# Shaping a minibinder against a DUF3823 domain-containing protein

Our target is a DUF3823 domain-containing protein from Bacteroidales, or possibly one domain of it. The site we will look at combines a short stretch of strand with several loops, offering nonpolar side chains, charges and exposed backbone.

Here is the target: MKKNILFVLLTVLLSSCFELDNYDAPNAGINGSLIDSETGEVVYTEQPDGCRIKLLDLGYKDPTPLYFWAKANGTFRNVALFGGDYKVSPIEGPFFPVAEEELTLKGVTDHNFKVTPYLKIKLMEVIPGEAGKVTVKFSLKRSAVPEGMEIGKKTISEVWLLCNTMPVVSYYNGGYNDGLSVKKTLSRTSDETIESKDQEITLDKLESGVKYYLRLAALSSCSYNSTLKRYNYSEIFEFVAP

And here is our starting minibinder, 64 residues long: SEEKFREMFDFALSVLERNSDYSEDELRSEAENLFYQFYPDDDDDDLLREFMDALDEEYFRKRR

Co-folded model of the target and the binder:
């Protein structure tokens, strides 16, 4: 009787040690995109620090949150996570707060977040002008406010055509050339007027034959964006100046 | 090109310095992201390693 109990206990302990070694190696992950819940299109972000993905490991009673950045192109990937059950959410981006989701990570798990951006920018045309000039046509629209949220006082404060000589284009962190970029102030124009017609911006100080990286950026001043002041972005696009 | 690599390195260093409150893991991830924005078709582990080693020497080691 006692000999059999001791042998069983020793066998169980050895098995437990081998399992613990496997749990110390993070081999799961999350991969996906920020998706506009109304259009199904990708939501672009600032760079760096334009949106964080927050994870709470539900294997712990009071888990410390894990964070990592989404990319400017609206994608995110982290492949160094432990497998298990999580609450996950995108935070601090150019979009209204979203509810946490429960997600099981087993290996690298594909998952998209549906978000409502403050503003929608649609790039329409890139029109070469005279030497050193480009005109970009686009539309701006305010997203419908999600149910149960109050936007408060709101404006579309401004839109930029940001220009850089590097493939990184963003408003913060030195991501644009101020002398080449153009702002259009919109803070005294109603949303209805802005949304009623296509917008355009012309750059006129480019050097002929030079390759530039361009991006549209628009700022909504509303109660949800008063602290972080996130710009909504287009994709980054290339232009060789005439 | 050496000029493109230098431009990328100087910009990455500036980004890391402006965002020094973030974790080393987050900053290394952003540096790698910046590399692939400059070299989107790259599969050359040597160039990425050279870039990350240069940042390690000029930034990360100096913070520790």
């Amino acid at each position: 009787m006692k000999k059999n109990i001791l042998f069983v206990l020793l066998t169980v302990l050895l098995s437990s040690c081998f399992e613990l070694d496997n749990y110390d190696a993070p081999n799961a992950g999350i991969n996906g995109s920020l998706i506009d819940s109304e259009t199904g299109e990708v939501v672009y972000t600032e760079q760096p620090d334009g949106c964080r993905i927050k994870l709470l490991d539900l294997g712990y009673k009071d888990p410390t949150p894990l964070y990592f950045w989404a990319k400017a192109n609206g994608t995110f990937r982290n492949v160094a996570l432990f497998g298990g059950d999580y609450k996950v959410s995108p935070i601090e981006g150019p979009f209204f707060p979203v509810a946490e989701e429960e997600l099981t990570l087993k290996g690298v798990t594909d998952h998209n977040f549906k978000v409502t951006p403050y503003l929608k920018i649609k790039l329409m045309e890139v029109i070469p002008g005279e030497a050193g000039k480009v005109t970009v046509k686009f539309s701006l629209k305010r997203s419908a406010v999600p149910e149960g949220m109050e936007i408060g006082k709101k404006t579309i404060s401004e839109v930029w055509l940001l220009c850089n000589t590097m493939p990184v284009v963003s408003y913060y962190n030195g991501g644009y050339n101020d002398g080449l970029s153009v702002k259009k102030t919109l803070s005294r124009t109603s949303d209805e007027t802005i949304e009623s017609k296509d917008q355009e911006i012309t750059l006129d100080k480019l050097e002929s034959g030079v390759k530039y990286y361009l991006r549209l950026a628009a700022l909504s001043s509303c109660s949800y964006n008063s602290t972080l002041k996130r710009y909504n972005y287009s994709e980054i696009f290339e232009f060789v100046a005439p | 090109s050496e000029e493109k690599f230098r431009e990328m390195f100087d910009f990455a260093l500036s980004v890391l310095e402006r965002n020094s409150d973030y974790s080393e893991d987050e900053l290394r991830s952003e540096a790698e992201n910046l590399f692939y924005q400059f070299y989107p078709d790259d599969d050359d582990d040597d160039l990425l390693r050279e870039f990350m080693d240069a940042l390690d020497e000029e930034y990360f080691r100096k913070r520790r």

The binder's first helix lies against target Met166, Val168 and Asn173. Its second meets target Gln47, Pro48 and Trp69, and the loop between them reaches target Asp49. Each trial makes one change to the best design so far, which we will call the baseline. All structures and binding effects here are predictions, not experimental findings.

## Trial 1: E26Y

Computationally, the binder carrying E26Y binds less well than the baseline. Glu26, in the second helix, only grazes the target. Tyrosine rests against target Phe68 and Asn78 and hydrogen-bonds to the Trp69 backbone. But the binder shifts, and although its Arg18 gains a salt bridge with target Asp49, its Glu30 loses a hydrogen bond to target Gln47. The rearrangement may cost more than it brings.

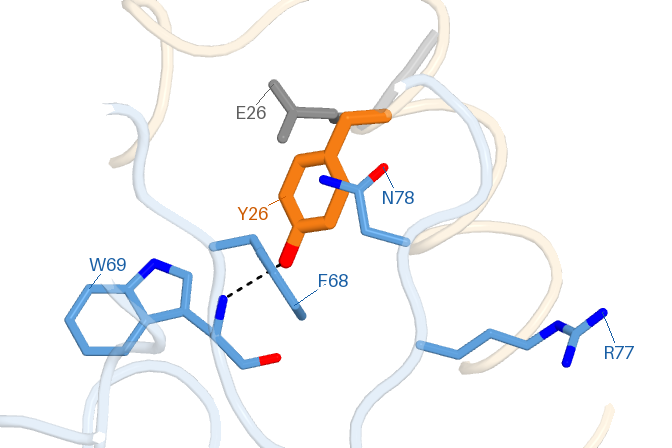
E26Y near target Phe68, Trp69 and Asn78, with the old binder overlaid on the new pose: old side chain gray, new orange, target residues blue. Throughout, dashed lines are the polar contacts of just the one model drawn; the text follows the consensus of the predictions, so the two can differ.

## Trial 2: Q37D

Against the target, Q37D is predicted to make for a worse binder. At this second-helix position, both residues hydrogen-bond to target Gln47 and touch Val168, but binder Glu30 loses its own bond to Gln47. Perhaps a negative charge also sits poorly beside that nonpolar valine.

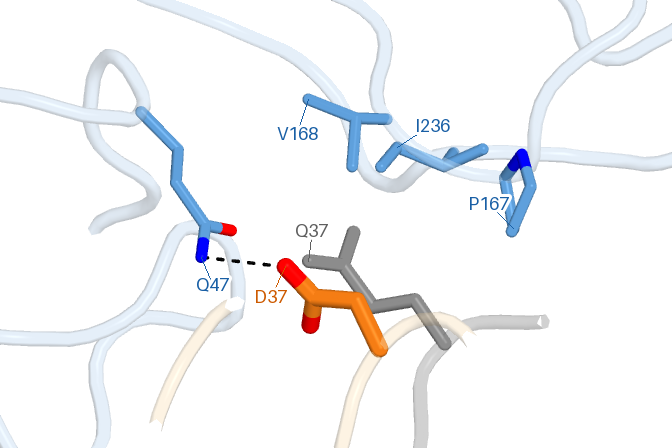
Q37D beside target Gln47, Pro167, Val168 and Ile236.

## Trial 3: Y22M

When introduced into this binder, Y22M improves predicted binding. In the binder's loop, tyrosine hydrogen-bonds to target Asp49 and leans on Trp69. Methionine keeps only the tryptophan contact, but look at its neighbors: binder Asn19 now meets target Trp69, while binder Glu26 reaches target Phe68 and the Trp69 backbone. A flexible, nonpolar chain may let them settle closer. We carry Met22 forward.

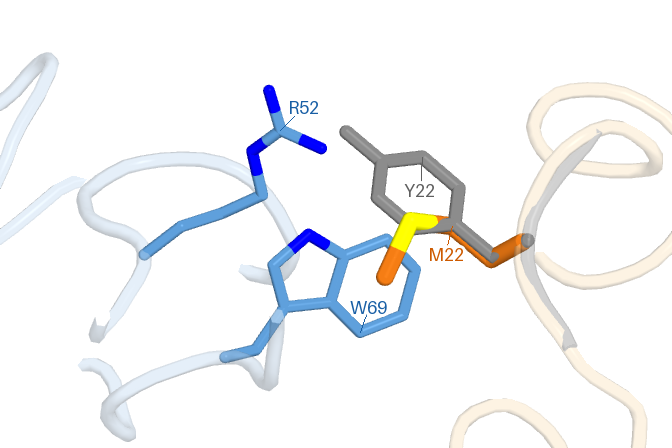
Y22M near target Arg52 and Trp69, with the old binder overlaid on the new pose.

## Trial 4: E30M

The binder carrying E30M compares favorably with the baseline in the calculations. This second-helix glutamate hydrogen-bonds to target Gln47 and touches Pro48 and Trp69. Methionine gives up the bond, keeps both rings and adds target Asp49. An uncharged chain plausibly suits two rings and a nearby acid better. The pose shifts too, and binder Glu26 trades its recent contacts for target Tyr67 and a salt bridge with Arg52. Met30 joins the baseline.

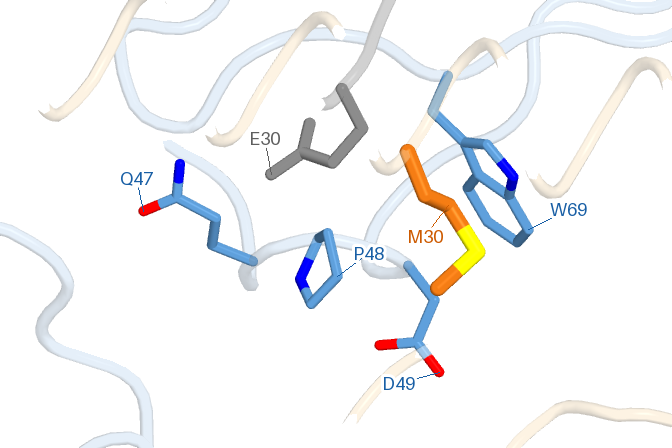
E30M among target Gln47, Pro48, Asp49 and Trp69.

## Trial 5: F11M

F11M makes for a far worse binder, according to the prediction. From the first helix, phenylalanine covers target Met166 and Val168, whereas methionine reaches only Val168. Binder Asn19 also loses its hydrogen bond to target Asn173. Being nonpolar is apparently insufficient here, and the breadth of the ring seems to matter.

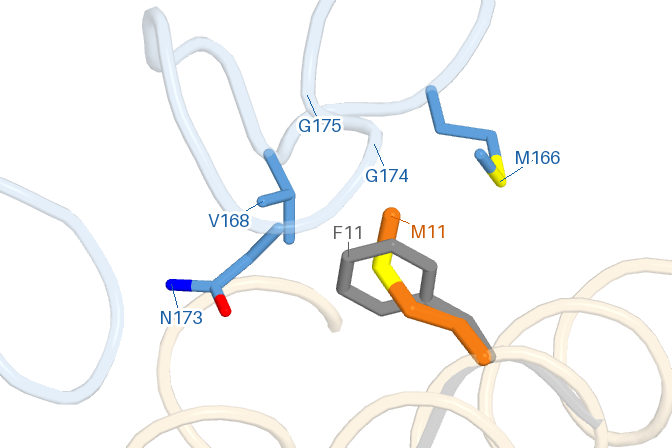
F11M beside target Met166, Val168 and Gly174.

## Trial 6: N19H

Introducing N19H improves modelled binding to the target. Asparagine, in the first helix, hydrogen-bonds to target Asn173. Histidine bonds to target Tyr172 instead and lies against Asp49. Binder Phe11, Val15 and Arg18 now all gather against that tyrosine, which may outweigh the contacts binder Leu34 loses with target Pro48 and Val168. We keep His19, alongside Met22 and Met30.

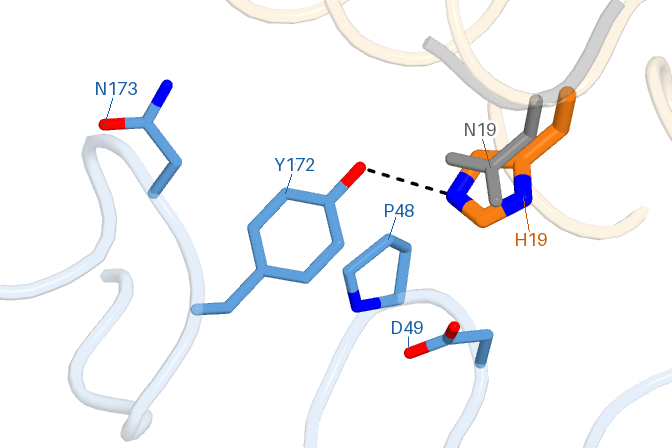
N19H with target Pro48, Asp49, Tyr172 and Asn173.

## Trial 7: E26D

With E26D, computed binding falls below the baseline. Aspartate preserves the salt bridge to target Arg52, and its backbone bonds to target Trp69, but the shorter side chain loses Tyr67. Farther away, binder Phe11 and Val15 let go of target Tyr172. The charge is unchanged, so we can infer that reach matters.

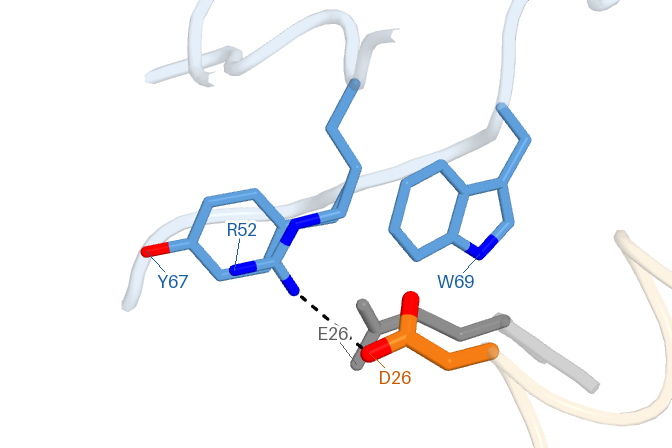
E26D facing target Arg52, Tyr67 and Trp69.

## Trial 8: L34R

Against this target, L34R is expected to make a far worse binder. Leucine, in the second helix, rests against target Gln47. With arginine, the binder cannot be placed reliably, so we have no new contacts to interpret. One possibility is that a long, charged chain is hard to accommodate here.

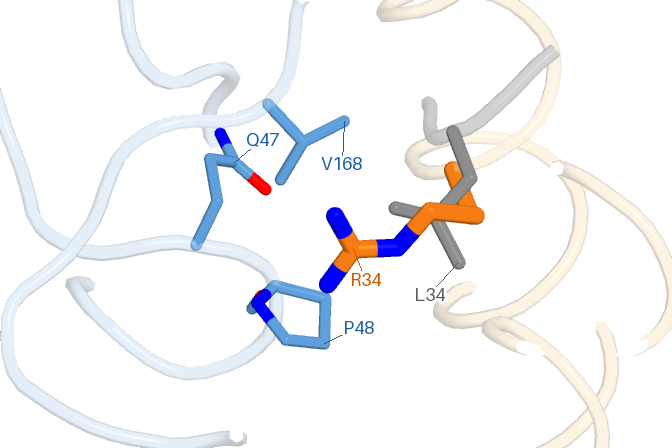
L34R near target Gln47, Pro48 and Val168.

## Trial 9: N33L

When we introduce N33L, predicted binding is severely impaired. This second-helix asparagine hydrogen-bonds to the backbone of target Trp69 and Ala70, touches Lys71, and uses its own backbone to bond to target Gln47. Leucine touches Trp69 and Lys71 but makes none of those bonds. Since the two are similar in size, the missing amide is a likely cause.

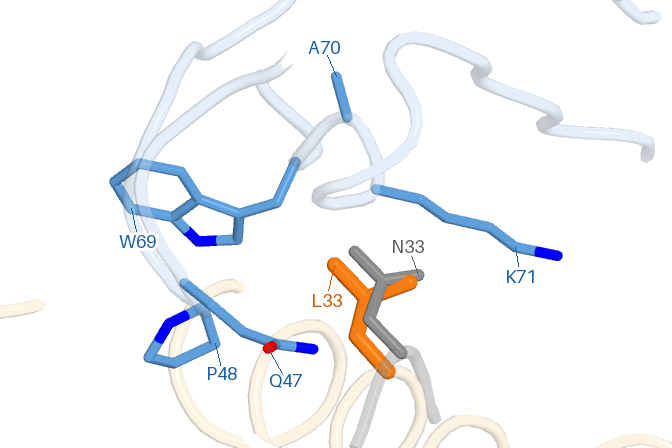
N33L beside target Gln47, Trp69, Ala70 and Lys71.

## Trial 10: S29W

Computationally, the S29W binder compares unfavorably with the baseline. Serine, in the second helix, touches target Phe68 and hydrogen-bonds to the Trp69 backbone. Tryptophan keeps Phe68 and reaches target Asn78, but forfeits the bond. The pose moves, perhaps to accommodate the bulk, and binder Phe11 and Val15 come away from target Tyr172.

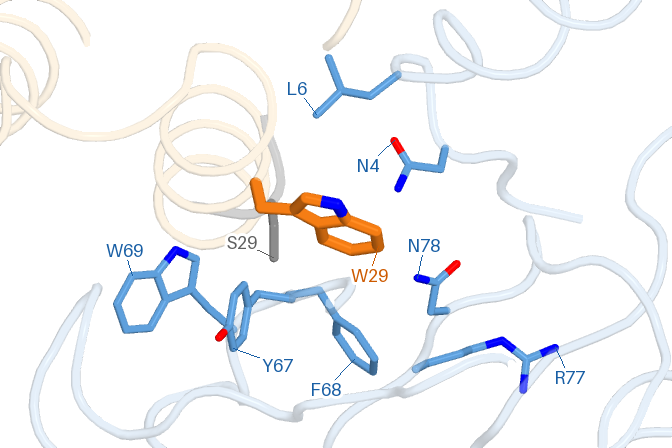
S29W near target Tyr67, Phe68, Trp69 and Asn78.

## Trial 11: S29N

S29N makes for a worse binder in the prediction. Locally, little explains this: asparagine preserves serine's contacts and adds packing against target Trp69. Yet binder Phe11 and Val15 again lose target Tyr172. Even modest growth on one helix may disturb how the other sits.

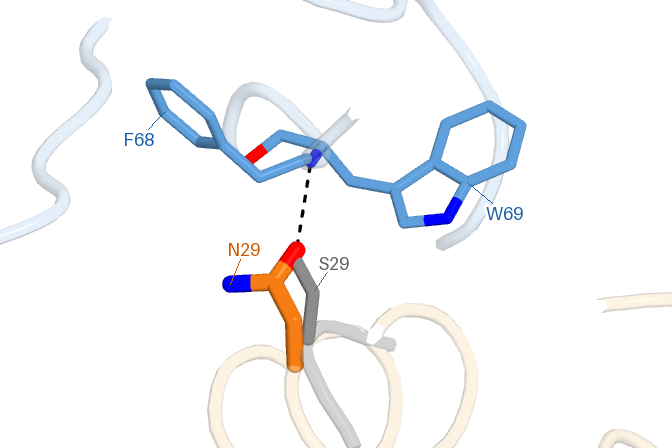
S29N against target Phe68 and Trp69.

## Trial 12: F11H

Placed in this binder, F11H impairs computed binding. In the current baseline, phenylalanine spans target Met166, Val168, Tyr172 and Gly174. Histidine holds only Met166 and Val168, and binder His19 loses its hydrogen bond to target Tyr172. Together with the methionine result, this suggests that the patch prefers a ring that is both broad and nonpolar.

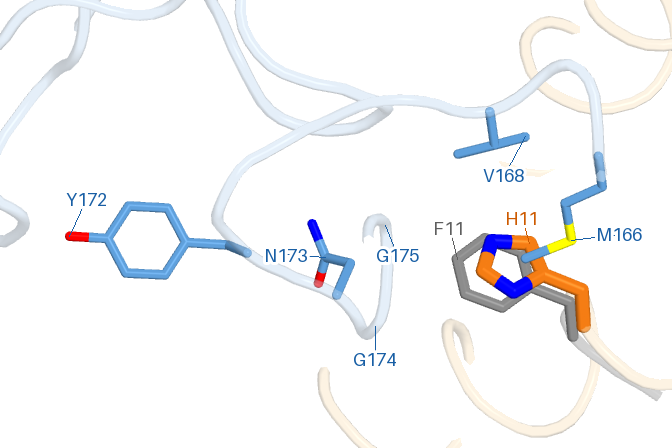
F11H among target Met166, Val168, Tyr172 and Gly174.

## Trial 13: N33Q

The binder carrying N33Q is predicted to bind far less well than the baseline. Glutamine keeps the amide and still bonds to the backbone of target Ala70, but it exchanges the bonds to target Trp69 and Gln47 for one to the Pro48 backbone. So an amide alone does not suffice. One extra carbon apparently spoils its placement.

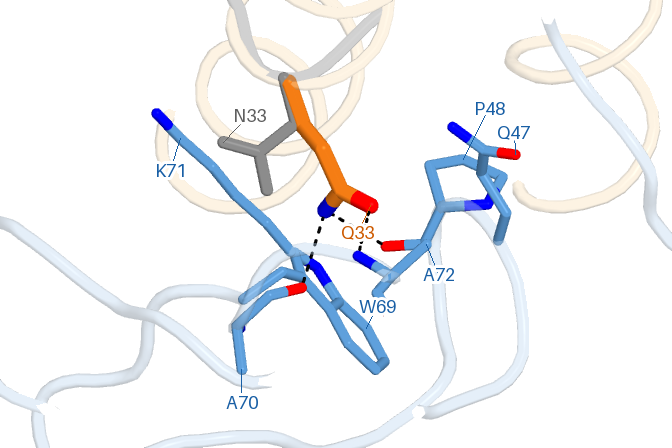
N33Q beside target Gln47, Pro48, Trp69 and Ala70.

## Trial 14: N33M

N33M gives us a worse binder, as modelled. Methionine lies along target Gln47, Pro48 and Lys71, with none of asparagine's hydrogen bonds. The penalty is smaller than with leucine or glutamine, possibly because a flexible chain can find some packing without having an amide to satisfy. Asparagine still outperforms all three.

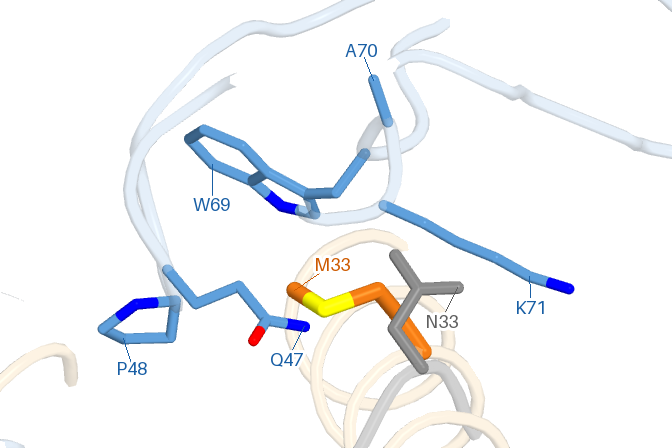
N33M with target Gln47, Pro48, Trp69 and Lys71.

## Trial 15: E7H

When introduced into the binder, E7H weakens predicted binding. Glutamate, in the first helix, touches target Met166. Histidine keeps that contact and adds a hydrogen bond to the backbone of target Gly174. However, the binder repositions: its Phe11 leaves target Met166, and its His19 stops bonding to target Tyr172. The local gain seems to displace more valuable interactions.

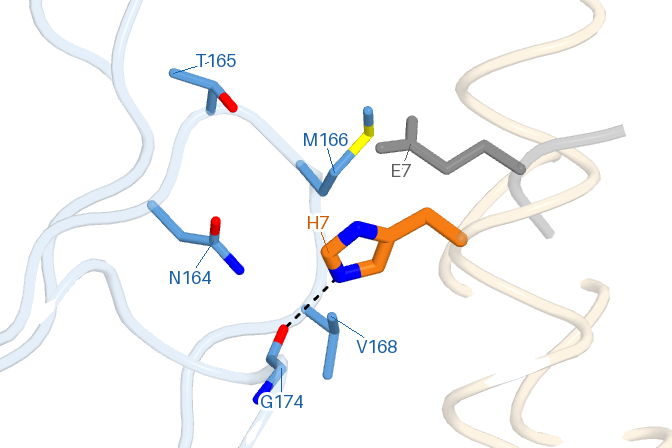
E7H near target Thr165, Met166, Val168 and Gly174.

## Trial 16: Q37A

Computationally, the binder carrying Q37A binds comparably to the baseline. Glutamine touches target Gln47, Pro167 and Val168 and bonds to the Pro167 backbone, while alanine hardly reaches them. New contacts may compensate, as binder Leu34 meets target Pro48 and binder Tyr36 meets target Lys71. A residue can look busy and still be dispensable. With no clear gain, we retain Gln37.

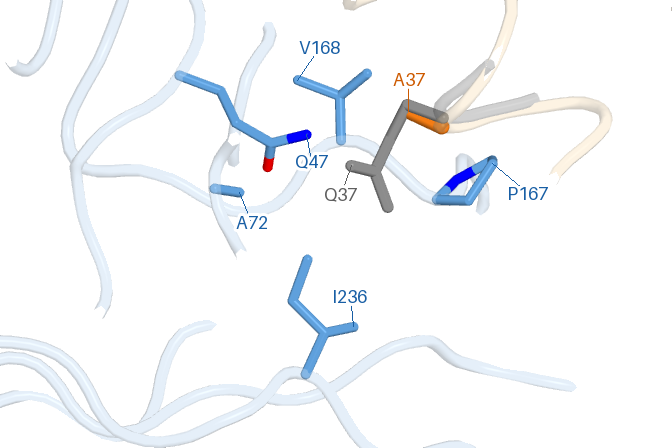
Q37A beside target Gln47, Pro167 and Val168.

## Trial 17: E26W

Against the target, E26W is predicted to make for a far worse binder. Tryptophan gives up glutamate's salt bridge with target Arg52 and its contact with Tyr67, settling against target Asp49 and Trp69 instead. Binder Phe11 and Val15 also lose target Tyr172. Losing both the charge pair and that packing may explain why this costs more than aspartate does.

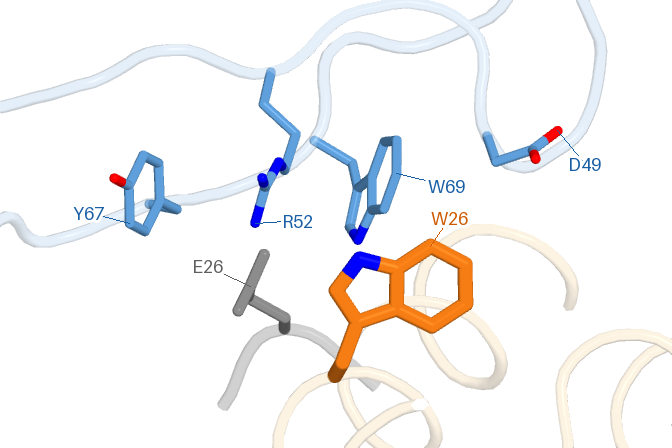
E26W among target Asp49, Arg52, Tyr67 and Trp69.

## What this target wants from a binder

Our best design carries Y22M, E30M and N19H. It is predicted to bind far better than the starting design, and its interface is modelled with confidence.

Here is its sequence: SEEKFREMFDFALSVLERHSDMSEDELRSMAENLFYQFYPDDDDDDLLREFMDALDEEYFRKRR

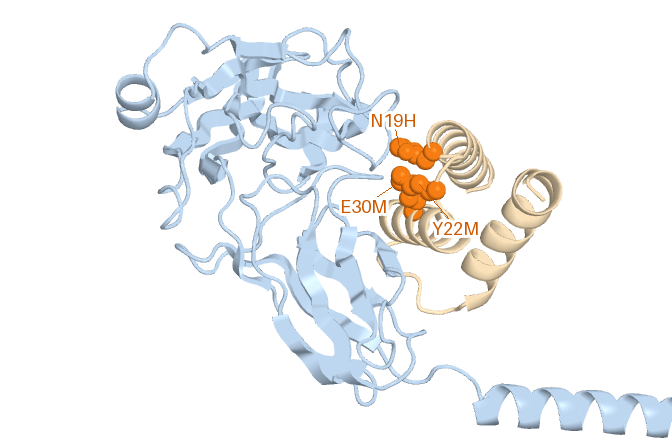
The final complex, with the target pale blue, the binder pale orange and the side chains that differ from the start as orange spheres.

So what do the predictions favor? On the binder's first helix, they favor phenylalanine at position 11, spread across target Met166 and Val168, and histidine at 19, bonded to target Tyr172. Around target Trp69, they favor flexible, nonpolar methionines at binder positions 22 and 30, even though each replaces a residue that makes a hydrogen bond.

Elsewhere on the second helix, they favor polar residues of just the right length. Binder Glu26 pairs with target Arg52 while reaching Tyr67, and binder Ser29 and Asn33 bond to the target's backbone. Binder position 34 prefers leucine to arginine, the only alternative tried, while position 37 tolerates alanine but suffers with aspartate.

The predictions argue against large rings at binder positions 26 and 29, against lengthening Asn33 or removing its amide, and against giving up the Phe11 ring. They also give us reason to inspect the whole interface after every change, because several designs that gain a local contact lose packing around target Tyr172 and fare worse overall.